The target is large ribosomal subunit protein bL17: MRHRKSGRQLNRNSSHRQAMFRNLASALVSHEIIKTTLPKAKELRRVVEPLITLAKVDSVANRRLAFARTRNVETVAKLFNELGPRFAQRAGGYTRILKCGFRAGDNAPMAYIELVDRPEVAEATTEE

The starting binder is a 64-residue minibinder: QPEYPENYTEEQMREIFRLFFKENVENFGELFWNEVRAVKELVADDPEIYEILMEELEAFLASQ

Predicted complex (target, then binder):
Amino acid sequence: MRHRKSGRQLNRNSSHRQAMFRNLASALVSHEIIKTTLPKAKELRRVVEPLITLAKVDSVANRRLAFARTRNVETVAKLFNELGPRFAQRAGGYTRILKCGFRAGDNAPMAYIELVDRPEVAEATTEE
Amino acid sequence: QPEYPENYTEEQMREIFRLFFKENVENFGELFWNEVRAVKELVADDPEIYEILMEELEAFLASQ
Repeated sequence: MRHRKSGRQLNRNSSHRQAMFRNLASALVSHEIIKTTLPKAKELRRVVEPLITLAKVDSVANRRLAFARTRNVETVAKLFNELGPRFAQRAGGYTRILKCGFRAGDNAPMAYIELVDRPEVAEATTEE
Repeated sequence: QPEYPENYTEEQMREIFRLFFKENVENFGELFWNEVRAVKELVADDPEIYEILMEELEAFLASQ
């Protein structure tokens, strides 16, 4: 019989990079458009699109899985209450990346990443 | 509002995956597999969690 270490916590989120992407995912879900570097926008898409697919089925397990990734209760609530229903008929492609030049100083390639099918009332705010 | 732990134990993760399969089997078909694919993508960069997911999926399918 094989023994498992019951009760031991998994070290799934020990990296600084993972913490950064959790925060970026919450910002994108909350504001529906953010400005970041192009490489971060591309990687953020790979985090957020599976979360939206998961949100199409609102269940206890799915909310717990989304929380494990985002660690933000408000982000989970918006994913399941608003984004899941909004994207229910779309088979993917919930985000769009728009290149927007280069950052002064270090010349980093910059981009907007946004959710598609945003509400018509666009009070667009450019955030630093 | 439900409280979420900061980190899940292995057994807690297995229980979450078992609940996930049980809850989604009512929509068995394309929706079920799309949800499985989404979870695979969410944990793809964590080999330990991915292995747990695949073990629980195999056990679930065998029980159907």

The site is mostly helical. The target offers a nonpolar surface made of Pro50, Leu51, Leu54, Val57, Val60, Ala61 and Leu65, along with Phe67, the loop residue Leu10 and many arginines. The binder meets it with an N-terminal loop and three helices. Each design below alters the parent sequence, meaning the best one so far. All structures and binding effects are computed, and would need confirming by experiment.

Following R14E, the complex is predicted to be far less stable. Arg14, in the binder's first helix, lies near target Arg4, so a glutamate might seem to turn repulsion into attraction. Yet the variant cannot be placed reliably on the target, leaving no contacts to explain the loss. Arg14 stays.

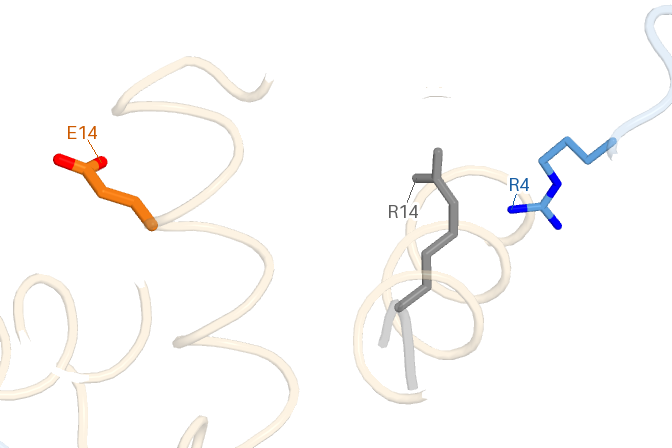
R14E laid onto the parent's pose near target Arg4, with the old side chain gray, the new one orange and the target residue blue. Here and below, any dashes link polar atoms that lie close in one sampled model; the description keeps to bonds found in a majority of the models.

If the binder is given R18D, it is expected to bind far worse. Arg18, a turn further along, has no steady target partner, but with aspartate the binding pose again becomes uncertain. Both arginines may support the binder's own acid-rich fold, though that is an inference. The parent sequence is unchanged.

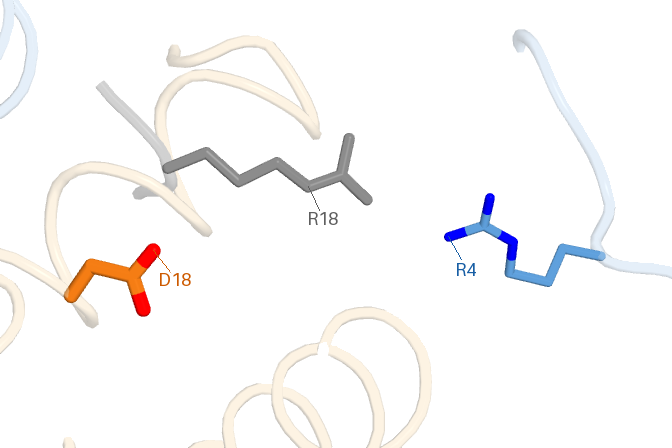
R18D laid onto the parent's pose, with target Arg4.

Mutant D46F has enhanced predicted binding. In the loop after the binder's second helix, Asp46 only grazes target Arg12, whereas Phe46 rests against target Gln18 and Arg69. The ring probably gains by covering the carbon-rich stems of these polar side chains. This design becomes the parent sequence.

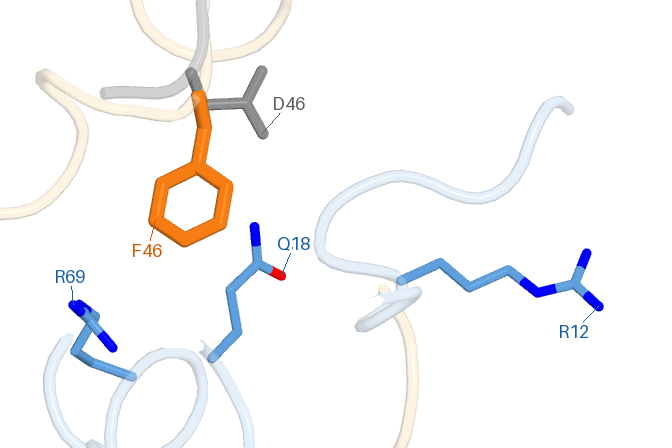
D46F with target Arg12, Gln18 and Arg69.

Following T9H, the modelled complex is far less stable. Thr9, in the binder's N-terminal loop, brushes target Arg8, Gln9 and Leu10, while histidine finds no lasting partner. The binder shifts, its Ile16 leaving target Arg64 and its Ile49 leaving target Leu10, which suggests that this loop helps seat the helices. Thr9 is retained.

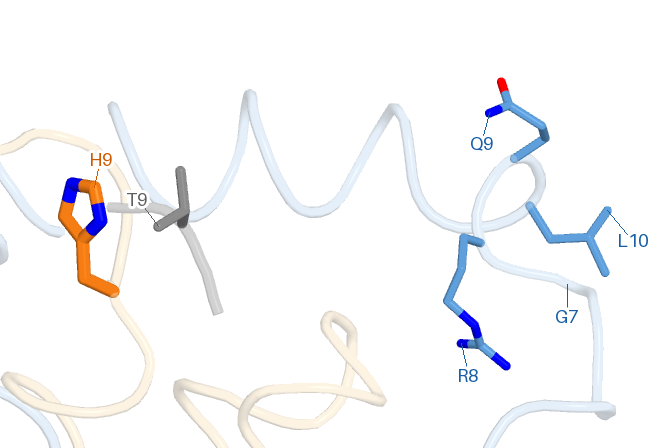
T9H with target Gly7, Arg8, Gln9 and Leu10.

Given N7E and E41A, the binder is predicted to bind better. Its loop residue Asn7 lies against target Gln9, while Glu7 forms a salt bridge with target Arg12. In the second helix, Ala41 keeps the contact that glutamate makes with target Pro50, and binder Tyr8 also gains target Phe67. The charge pair is a plausible contributor, but neither replacement is tested alone. Both are carried forward.

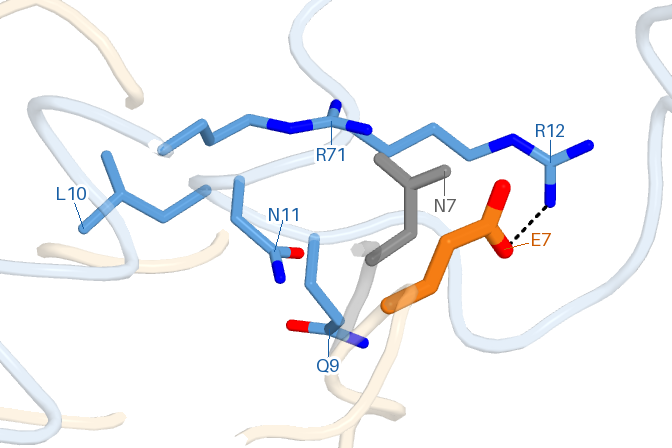
N7E with target Gln9, Arg12 and nearby residues.

Mutant N27R shows diminished computed binding. Asn27, in the binder's first helix, just reaches target Val57, and arginine makes fuller contact with it. The contacts do not explain the loss, although a charge beside a nonpolar side chain may be costly. The replacement is dropped.

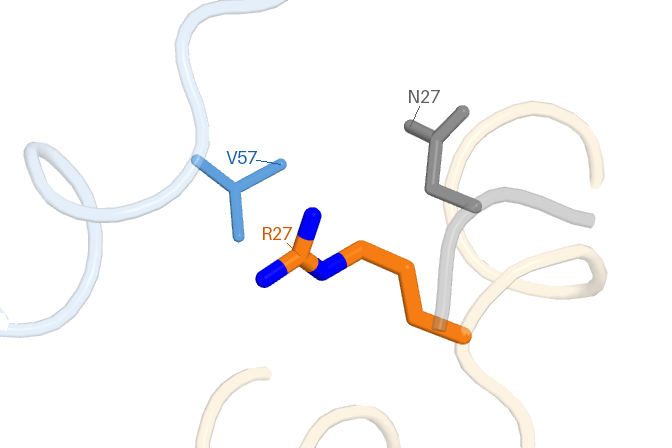
N27R with target Val57.

Following F32N and E35R, the complex is predicted to be more stable. Binder loop position 32 has no steady target contact with either residue. In the second helix, Glu35 hydrogen-bonds to target Asn62, whereas Arg35 bonds to the backbone of target Thr53 and still lies against target Val57. Arginine suits this role, with a long stem and a tip that donates hydrogen bonds. Binder Phe28 and Val39 also gain target Val57 and Leu54, respectively. The credit cannot be divided, and both replacements enter the parent sequence.

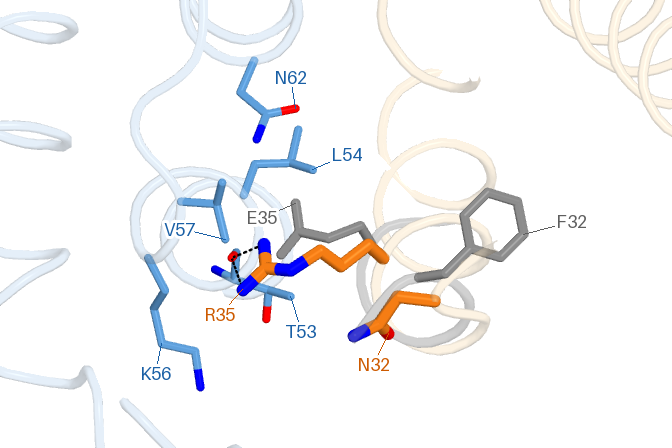
E35R and F32N with target Thr53, Leu54, Lys56, Val57 and Asn62.

If the binder receives L42F and E48Y, it is expected to bind far worse. Leu42, in its second helix, nestles against target Pro50, Leu51 and Leu54, and its backbone hydrogen-bonds to target Arg69. Phe42 adds target Leu65 but loses that bond. In the third helix, Tyr48 loses glutamate's glancing contacts with the target's N-terminal stretch. The ring at 42 may fit poorly, but either replacement could be responsible, and neither is kept.

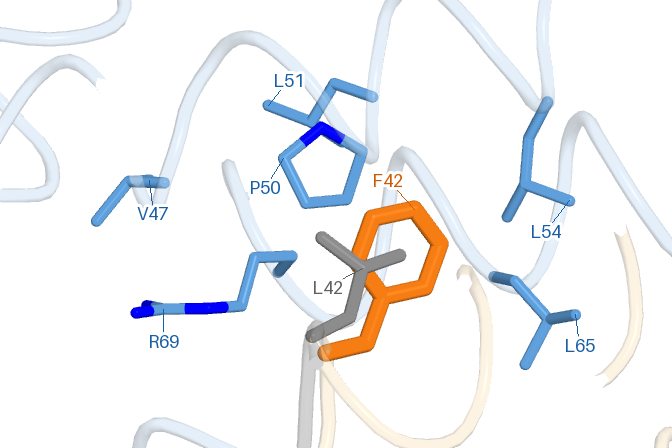
L42F with target Val47, Pro50, Leu51, Leu54, Leu65 and Arg69.

Mutant Y8L has diminished predicted binding. The binder's loop residue Tyr8 now hydrogen-bonds to the backbone of target Arg64 and lies against that residue, Phe67 and Ala68. Leucine loses the bond and merely skims the target, so tyrosine's broad ring and polar tip probably supply what a smaller nonpolar group cannot. Tyr8 stays.

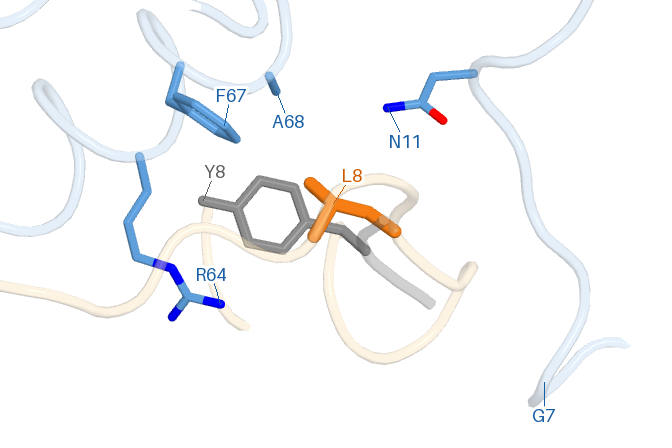
Y8L with target Arg64, Phe67, Ala68 and nearby residues.

Following L19Q and F28H, both in the first helix, the modelled complex is less stable. Binder Leu19 covers target Val60 and Ala61, but glutamine keeps only Ala61, and His28 loses phenylalanine's contact with target Val57. Binder Arg35 also loses its bond to target Thr53. Both replacements bring polar groups to nonpolar partners, a likely mismatch, and the pair is discarded.

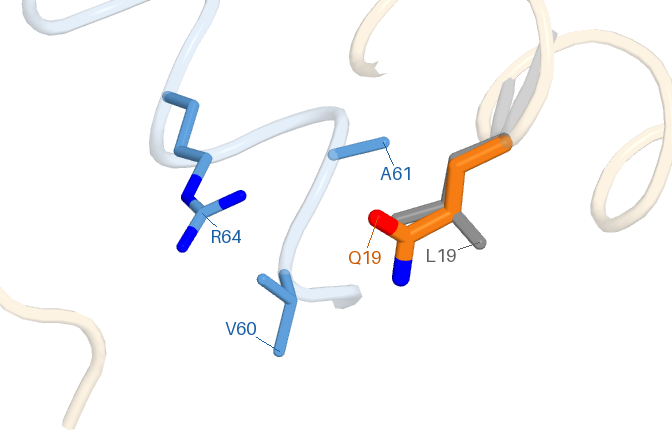
L19Q with target Val60, Ala61 and Arg64.

Given A38L and E48W, the binder is predicted to bind about as well as before. Leu38, in its second helix, meets target Pro50, Thr53 and Leu54 just as alanine does, while Trp48 trades light contacts for packing against target Arg8 and Arg12. The pose shifts, and binder Asp45 gains a salt bridge with target Arg69, but binder Phe28, Val39 and Ala41 lose nonpolar contacts. Gains and losses seem to cancel, and the parent sequence stands.

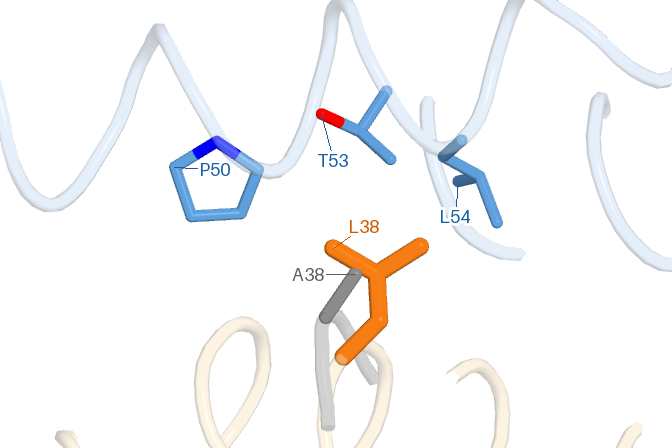
A38L with target Pro50, Thr53 and Leu54.

The mutant carrying Y8H and F28Y shows diminished computed binding. Binder His8 keeps target Ala68 and pairs its backbone with that of target Leu10, but gives up tyrosine's hold on target Arg64 and Phe67. Binder Tyr28 only grazes target Val57, which phenylalanine covers. Being aromatic is apparently not enough in at least one of these positions. Neither replacement is adopted.

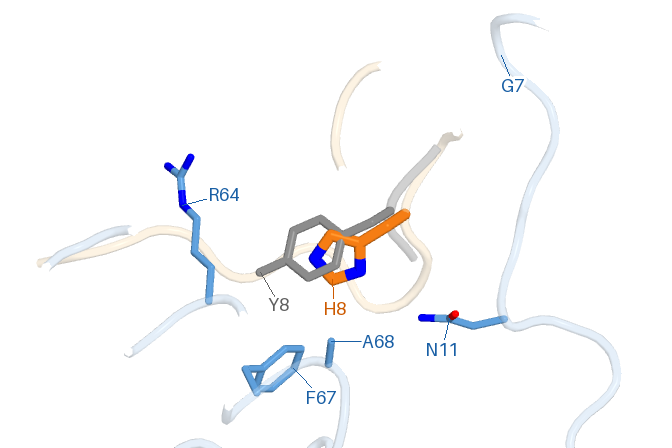
Y8H with target Arg64, Phe67, Ala68 and nearby residues.

Following A62K, the complex is predicted to be about equally stable. Position 62, late in the binder's third helix, makes no steady target contact as alanine or lysine, which probably explains the indifference. The parent sequence keeps alanine.

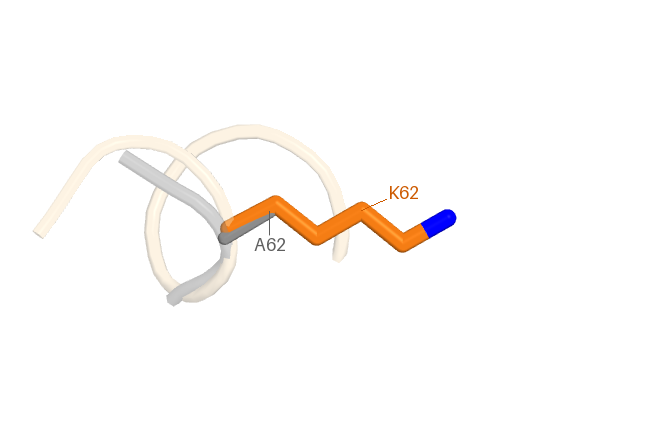
A62K, with no target residue close enough to draw.

If the binder is given Y4E and Y8L, it is expected to bind worse. Its loop residue Tyr4 rests on target Arg64, Phe67 and Val73, and glutamate holds none of them, even the oppositely charged arginine. Binder Leu8 again makes only faint contact. Since Y8L is unfavorable alone, the cost of Y4E is uncertain. Both tyrosines remain.

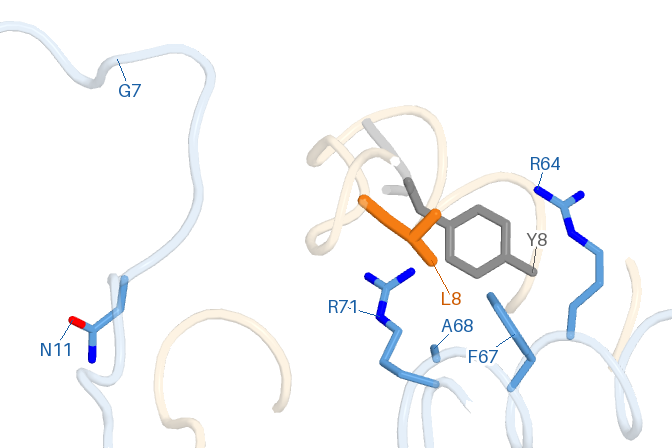
Y8L with target Arg64, Phe67, Ala68, Arg71 and nearby residues.

Mutant I16F has greatly diminished predicted binding. In the binder's first helix, both side chains contact target Arg64 and Leu65. With phenylalanine, however, binder Leu19 loses target Val60, and binder Glu23 loses its packing on target Ala61 and its hydrogen bond to that backbone. The larger ring may wedge the neighboring helical turns away. Ile16 is retained.

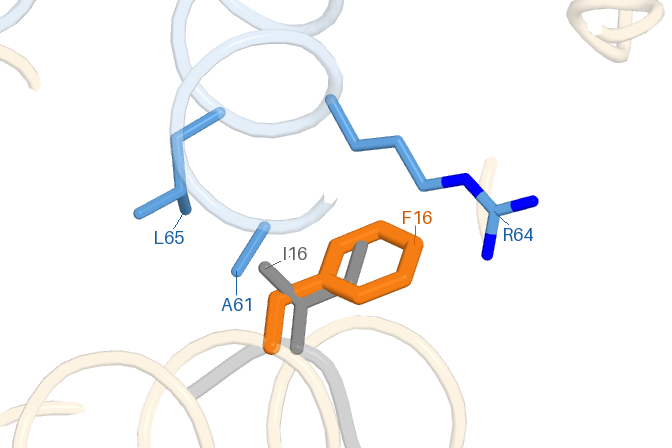
I16F with target Ala61, Arg64 and Leu65.

Following D45L and E48T, the modelled complex is about as stable as before. The binder's loop residue Asp45 sits near the like-charged target Glu43; leucine removes that pairing but scarcely reaches the target. Binder Thr48 swaps glutamate's faint contacts for another with target Leu10. Neither builds firm packing, which may explain the result, and neither is kept.

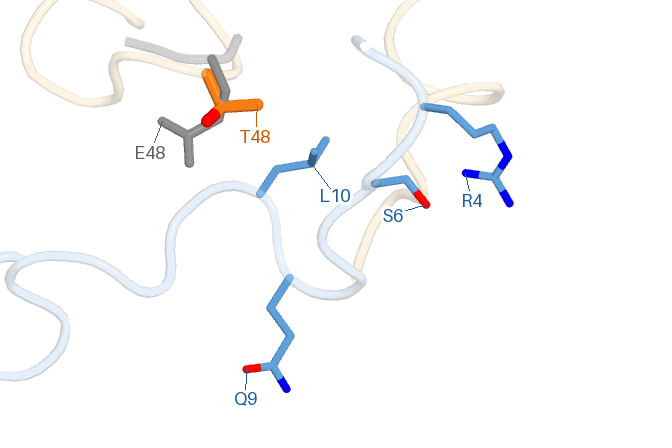
E48T with target Arg4, Ser6, Gln9 and Leu10.

The best design overall carries N7E, F32N, E35R, E41A and D46F, has a confidently modelled interface, and is predicted to bind far better than the start: QPEYPEEYTEEQMREIFRLFFKENVENFGELNWNRVRAVKALVADFPEIYEILMEELEAFLASQ

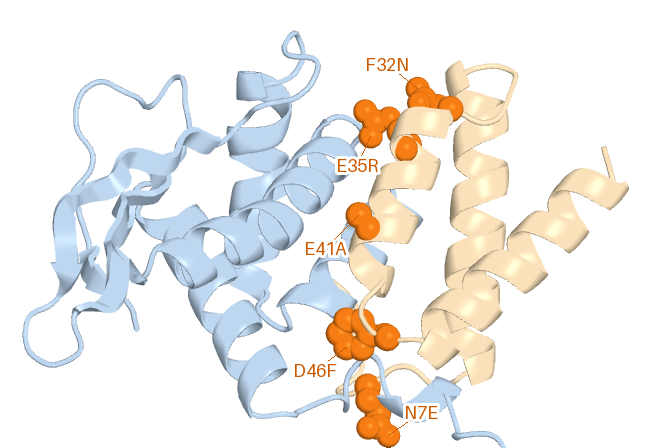
The final complex, with the target pale blue, the binder pale orange and side chains that differ from the start as orange spheres.

For this target, the predictions favor nonpolar side chains of closely matched size. In the binder's first helix, Ile16, Phe17 and Phe20 gather on target Leu65, Leu19 covers target Val60 and Ala61, and Phe28 meets target Val57. In the second, small Ala38 and Ala41 join aliphatic Val39 and Leu42 over the patch around target Pro50 and Leu54, while binder Met13 and Ile49 hold target Leu10. Aromatic rings suit particular binder loop positions: tyrosines at 4 and 8 against target Arg64 and Phe67, and phenylalanine at 46 against target Gln18 and Arg69. Binder Glu23 and Arg35 add hydrogen bonds to the target's backbone.

The predictions disfavor phenylalanine at binder position 16, leucine at 8, histidine at 9 and arginine at 27. Paired replacements also caution, less certainly, against a ring at 42 and more polar residues at 19 and 28. Although the target is rich in arginine, acidic replacements at binder positions 14 and 18 fare very poorly, so the predictions favor keeping arginine at both.